# Reading a nanobody interface, one step at a time

The starting design is a 120-residue nanobody (VHH), and the prediction cannot place it on its target with any confidence. That target is a DUF4224 domain-containing protein from Castellaniella, possibly just one domain of it.

Target sequence: MPETGILLTRAQLEELTGTKQPARMADWLEQRHWVYEPATRRGEIPRVSRQHFEARMSGKSNTPRRNGPRLDFLTAR

Starting nanobody: QVQLVETGGGLVQAGGSLRLSCAASGNLSRFIAIGWFRQAPGKQRELVAAILLRTTAVYADSVKGRFTISRDNTKGSVYLQMNSLKPEDTAVYYCAAISRDDLDFEYQYWGRGTQVTVSS

Folding the sequences together gives this model.
């Protein structure tokens, strides 16, 4: 249960990016403009801040919905 | 294509419990975040709880210790167990999700909401 560290774990990065290959993880992060530190050695995973990740995924009061089949009619005002 | 349907809302006395369910059409594995927001009358919508990357639960401070979020991948459902309910928990509760396939990483999929009313 090492999900409390300051960086995402390898397992969490695999789940996020959908790949087990560190180079492809980095490509995935670059394509989506994530803030991360590149690996300094071959085979090491990119370093992604847990705080930054959780902020991105927790959402804000971003109340207008952009997508969703049944939410389109709720976005007036 | 993606549908999120909430159930389990209702009227309950303060100190009581409710369990909300969110059924997702399709496979939960496509979601990198799924969870619950709530909106009380006259207030902005706020995050209550979410499961990130399948297993990591995050909670609003106001519900930590009282609410527990969980997911059942075989049923395609996410649950919010709400204990020790207070009148200030009264709100419409929405299931919402972020897909790994989307580039903007915002909650784009929303259910229609279920009303939770806590009487004193």

All structures and outcomes here reflect how a structure prediction model sees the interface, and none comes from an experiment. Each step mutates the binder and is compared with the current lead, the best design up to that point. Residues are numbered sequentially along each chain, not by an antibody scheme.

## 1. Three positions in CDR3

What happens when D104->S, Q108->Y and Y109->H go in together? Computed binding stays about level. None of the new side chains keeps a steady hold on the target, so the changes in charge and ring chemistry seem to have nothing to act on. The starting design remains the current lead.

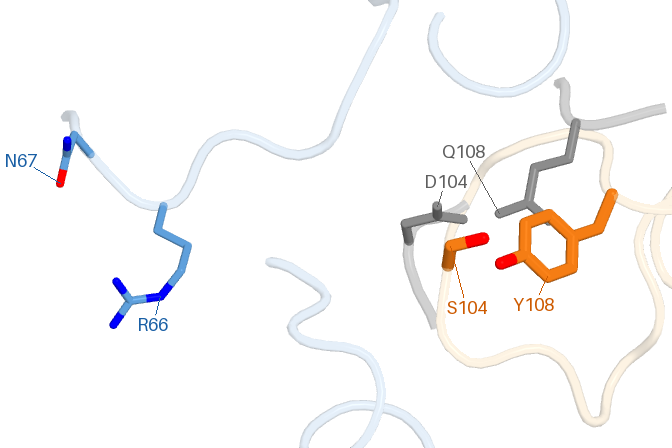
D104->S and Q108->Y are shown with target R66 and N67, with old side chains in gray, new ones in orange and target residues in blue. Only one of the repeated predictions is pictured each time, with dashes for its possible hydrogen bonds; only those that persist from model to model count as bonds in the text.

## 2. Valine at 103

Does L103->V, a shorter hydrophobic side chain in CDR3, make a difference? The variant ranks about the same. Its placement is as uncertain as before, leaving no contacts to interpret, and the mutation is dropped.

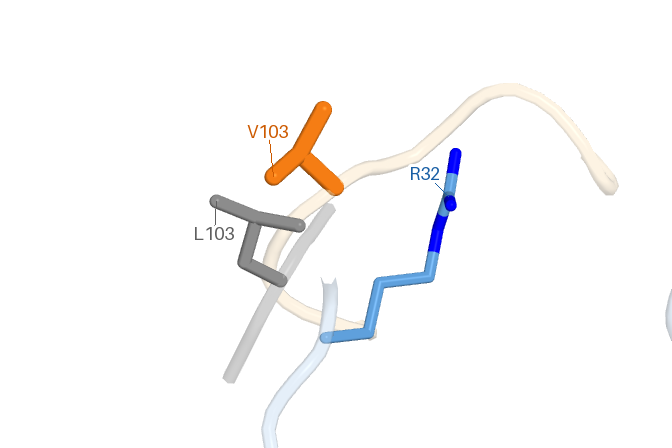
L103->V is shown with target R32.

## 3. Changes in two loops

How do T56->N and V58->H in CDR2 combine with F105->W in CDR3? Together they leave computed binding essentially unchanged.

Binder N56 only grazes target Q12 and R50, while binder H58 rests on target S58. The large W105 ring lies against target L16, W28, W34, R56 and M57, a mostly hydrophobic patch. Those contacts bring no overall gain, and the three effects cannot be separated. The starting design stays.

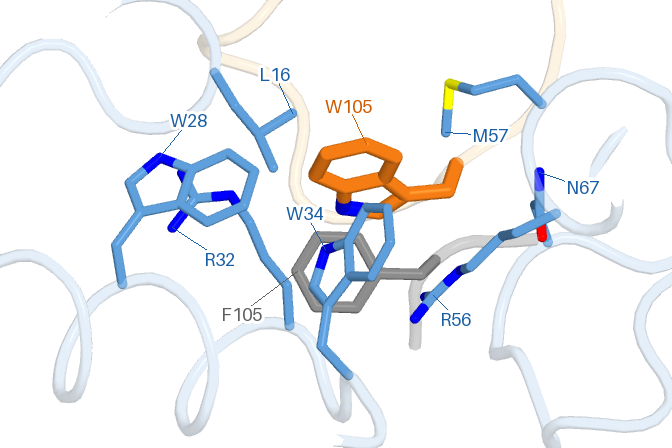
F105->W is shown among target residues including L16, W28, W34, R56 and M57.

## 4. Leucine at 105

What about F105->L on its own? Computed binding goes up sharply.

The binder now has a defined pose, with L105 nestled against target W28, R32, W34 and M57. Leucine suits the nonpolar surfaces of two tryptophans and a methionine. Phenylalanine is hydrophobic too, however, and with no reliable earlier pose to compare, the contacts do not explain the size of the gain. This variant becomes the current lead.

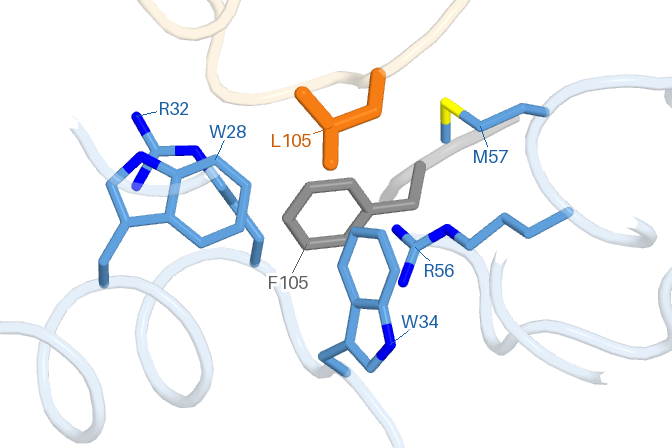
F105->L is shown with target W28, R32, W34, R56 and M57.

## 5. Glycine at 55

What does removing a CDR2 side chain with T55->G do? The design ranks about level with the current lead.

Binder T55 has no lasting contact, whereas G55 forms a backbone hydrogen bond to target E15, as does binder L53 in the shifted pose. Binder L52 moves from target E54 to E15 and L16, and binder I32 loses target L16 and M57. Gains and losses may cancel, and the mutation is not kept.

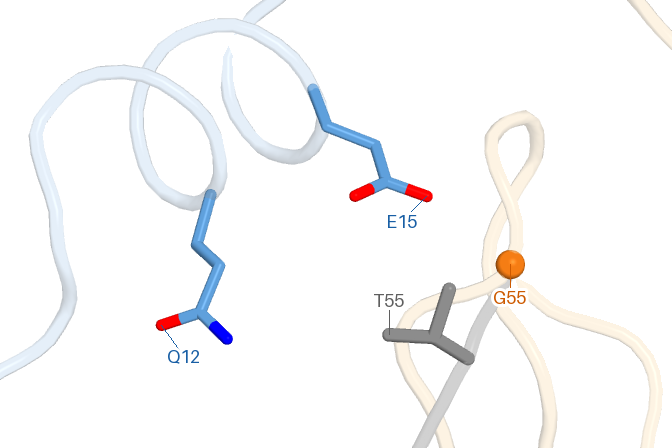
T55->G is shown with target Q12 and E15.

## 6. Tyrosine at 102

How does D102->Y, exchanging an acid for an aromatic ring in CDR3, fare? It is computed to be unfavorable.

Both versions make a backbone hydrogen bond with target R32, so the contacts do not account for the drop. Losing a negative charge near an arginine could matter, though no salt bridge is seen. D102 stays.

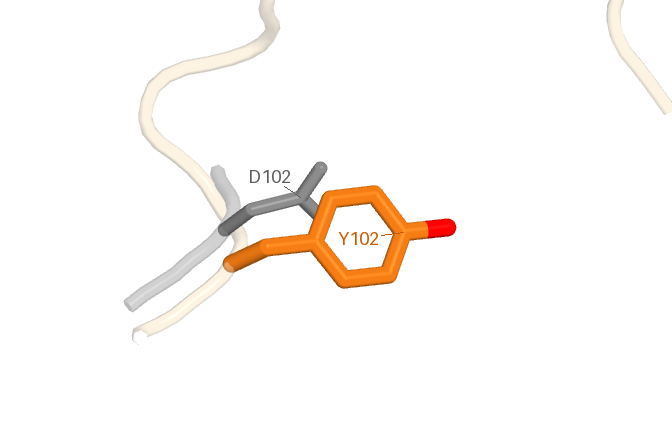
The binder's D102->Y mutation is shown in close-up.

## 7. Proline at 54

What follows from R54->P in CDR2? The variant is expected to be a much weaker binder.

Binder R54 lies against target E15, and with proline there the prediction no longer settles on a pose. Proline removes a positive charge beside a glutamate, lacks a backbone NH and restricts the loop's shape. Any of these could be responsible. The current lead keeps its arginine.

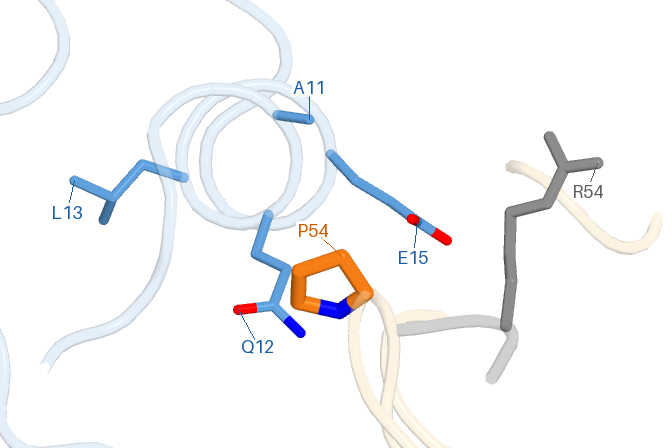
R54->P is shown with target A11, Q12, L13 and E15.

## 8. Positions 53, 58 and 107

Where do L53->F and V58->I in CDR2, together with Y107->K in CDR3, take the design? Computed binding goes down steeply.

In the current lead, binder L53 touches target Q12, E15, L16 and F53, and binder V58 touches target E54. Binder Y107 hydrogen bonds to the backbone of target M57. The variant has no dependable pose at all. Crowding in CDR2 and loss of the tyrosine are both plausible causes, and all three mutations are discarded.

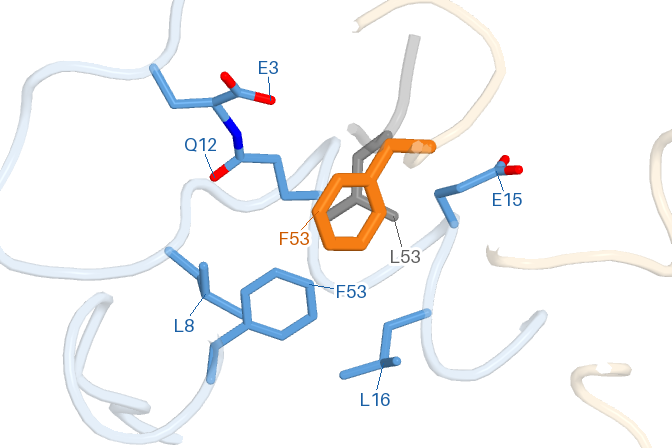
The binder's L53->F is shown with target residues including Q12, E15, L16 and F53.

## 9. Proline at 53

How does CDR2 respond to L53->P? The design ranks better and becomes the current lead.

Of leucine's four target partners, P53 keeps only E15. The pose shifts, and binder L52 trades target E54 and M57 for E15 and L16. Binder T55 gains a backbone hydrogen bond to target E15, while binder I32 leaves target M57.

Step 5 brings a similar rearrangement with no benefit, so proline may add something else, perhaps by stiffening the loop in a useful shape. Compared with step 7, this shows how much proline's effect can vary between neighboring positions.

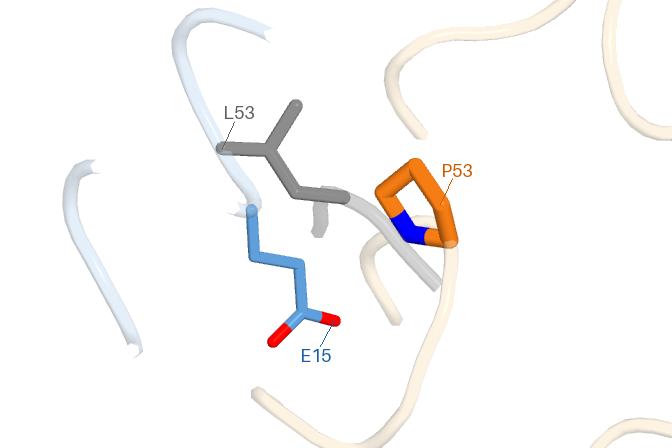
L53->P is shown with target E15.

## 10. Tyrosine at 105

What is the effect of L105->Y in CDR3? Computed binding goes up.

Leucine now touches target W28, R32 and W34. Tyrosine gives up R32, keeps both tryptophans and reaches target L16, R56 and M57. Binder A33 and L52 also settle onto target M57, and binder D104 gains a backbone hydrogen bond with target R56. In this setting, a ring appears to cover the patch more fully. Y105 joins the current lead.

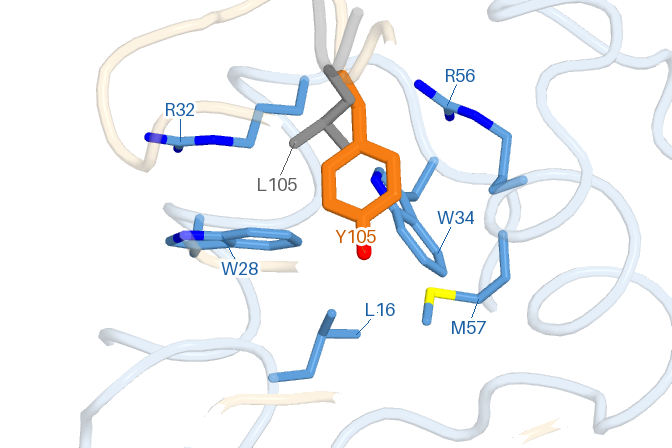
L105->Y is shown with target L16, W28, R32, W34, R56 and M57.

## 11. Three similar side chains

How do the chemically conservative T56->S, V58->L and L103->I fare together? They are computed to be strongly unfavorable.

Binder S56 preserves threonine's hydrogen bonds to target E15 but, lacking its methyl group, no longer rests on target Q12 and F53. Binder L58 keeps target E54 and M57 yet also loses F53. In the shifted pose, binder residue 103 moves from target R32 to Q31, and binder R100 loses its backbone hydrogen bond with R32.

Uncovering target F53 may be costly, although no single mutation can be blamed. None is carried forward.

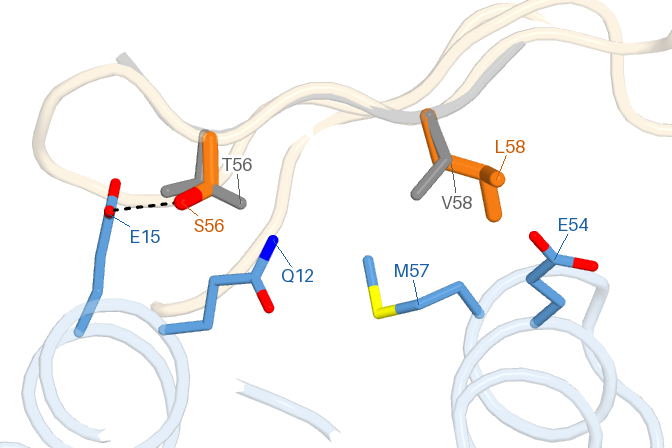
T56->S and V58->L are shown with target Q12, E15, E54 and M57.

## 12. Valine at 107

What happens with Y107->V in CDR3? The variant ranks far worse.

Tyrosine hydrogen bonds to the backbone of target M57 and lies against M57 and G59. Valine, short and without a hydroxyl, makes no stable contact. The pose moves, taking binder Y105 off target L16 and W28 and binder L103 off target R32. A new backbone hydrogen bond between binder A57 and target R50 apparently cannot compensate. Y107 seems to brace the loop, and it stays.

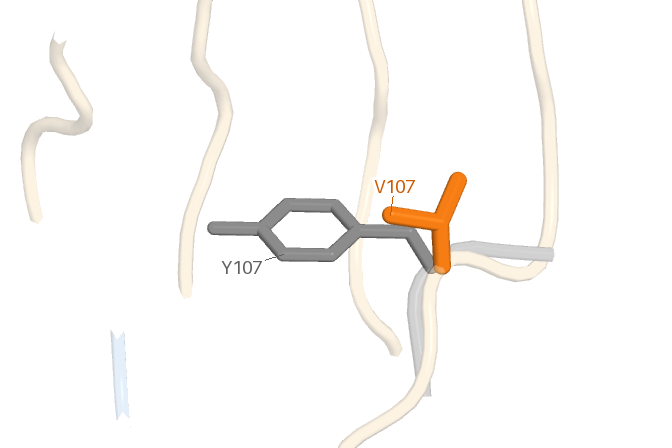
The binder's Y107->V mutation is shown in close-up.

## 13. Aspartate at 106

Does shortening a CDR3 acid with E106->D matter? Computed binding hardly moves. Either side chain merely brushes target N62 and the charge is preserved, which fits a peripheral position. The current lead is unchanged.

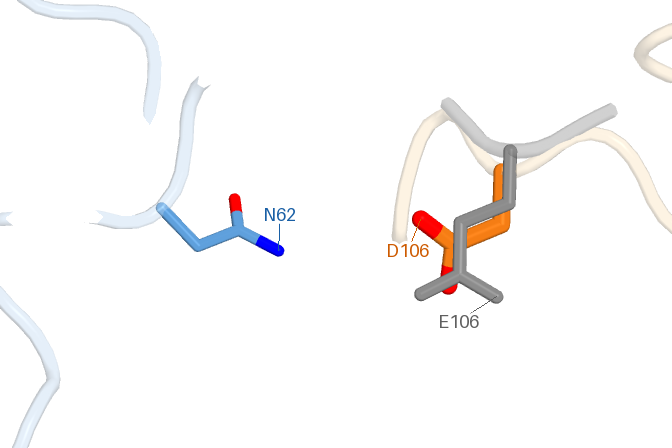
E106->D is shown with target N62.

## 14. Positions 100, 105 and 107

What do R100->W, Y105->D and Y107->F do to CDR3? This combination is expected to be a far weaker binder.

As the pose shifts, binder W100 lies on target L16, T17 and G18, replacing arginine's backbone hydrogen bond with target R32, a role that binder D102 takes up. Binder D105 forms a hydrogen bond to target W34 and a salt bridge with target R56, but the ring's broad packing is gone. Binder F107 cannot make tyrosine's hydrogen bond and scarcely reaches target M57. Binder A33 and L52 lose M57 too, and framework F37 leaves target S58.

The new contacts probably cannot repay so much lost packing, though the mutations' shares are unknown. All are dropped.

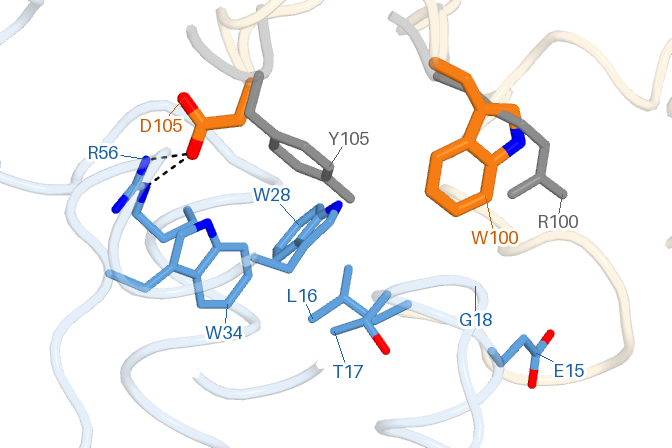
Y105->D and R100->W are shown with target residues including L16, T17, G18, W28, W34 and R56.

## 15. Positions 55, 104 and 105

How does the design fare with T55->G, D104->V and Y105->F? The set is computed to be favorable and becomes the current lead.

Binder G55 retains the backbone hydrogen bond to target E15. Binder F105 covers the same five target residues as tyrosine, suggesting that the hydroxyl is dispensable. It also forms a backbone hydrogen bond with target R56, while V104 loses aspartate's bond there and has no regular partner. At target R32, binder D102 gains a backbone hydrogen bond and binder L103 loses its packing.

T55->G alone is neutral in step 5, but on a different lead, so the credit belongs to the group.

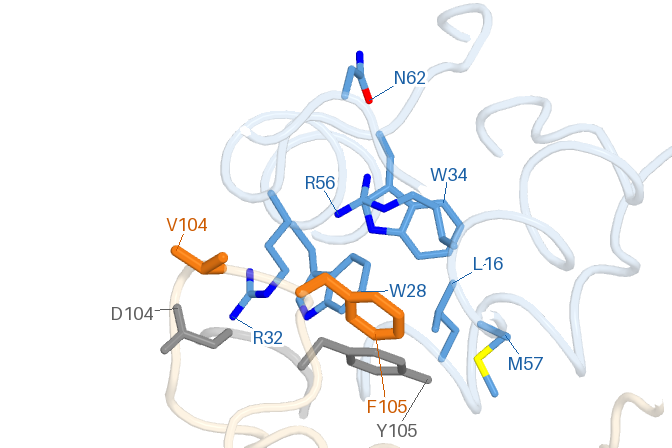
Y105->F and D104->V are shown with target residues including L16, W28, W34, R56 and M57.

## 16. Valine at 33

What does extra bulk in CDR1, from A33->V, change? The variant ranks about the same. Both alanine and valine touch target M57, but with valine present, binder F105 loses that contact. The larger side chain may simply redistribute packing, and A33 stays.

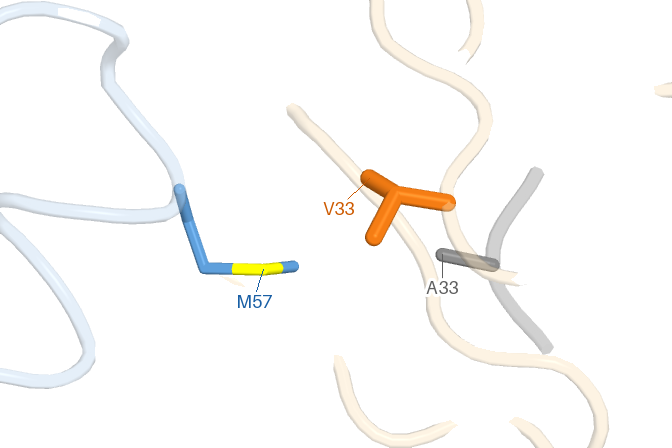
A33->V is shown with target M57.

## 17. Methionine at 103

Does the more flexible side chain from L103->M alter anything? Computed binding holds steady. Like leucine, methionine only skims target Q31 and R32, so it has little opportunity to contribute. The mutation is not kept.

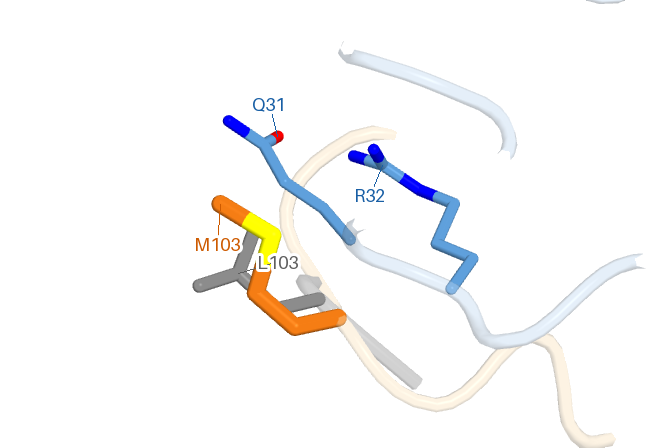
L103->M is shown with target Q31 and R32.

## What this target wants from a binder

The best design is the lead from step 15, which ranks far better than the start and has a confident predicted interface.

Its sequence: QVQLVETGGGLVQAGGSLRLSCAASGNLSRFIAIGWFRQAPGKQRELVAAILPRGTAVYADSVKGRFTISRDNTKGSVYLQMNSLKPEDTAVYYCAAISRDDLVFEYQYWGRGTQVTVSS

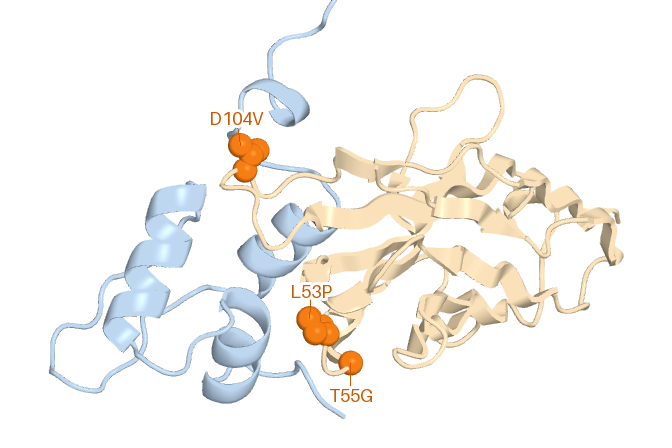
The whole final complex has the target in pale blue, the binder in pale orange and the side chains that differ from the start as orange spheres.

Only L53->P, T55->G and D104->V separate it from the start. Position 105 passes through leucine and tyrosine and returns to phenylalanine, so the value of that ring evidently depends on the rest of the binder.

The predictions favor hydrophobic cover over target L16, W28, W34 and M57. Phenylalanine or tyrosine at binder 105 provides it once P53 is present, with support from binder I32, A33 and L52. They also favor tyrosine at 107, whose ring and hydroxyl engage target M57. Framework F37 and L47 rest alongside, on target S58.

In CDR2, the favored arrangement has proline at 53 and R54, G55 and T56 making backbone hydrogen bonds to target E15. Binder T56 adds a side-chain bond there and joins L52 and V58 against target F53. In CDR3, aspartate is preferred over tyrosine at 102, beside target R32.

The predictions argue against proline at 54 and valine at 107. More tentatively, because the evidence comes from combined mutations, they disfavor a charged residue at 105 or 107 and changes that uncover target F53. Conservative single mutations at 33, 103 and 106 offer little computed gain.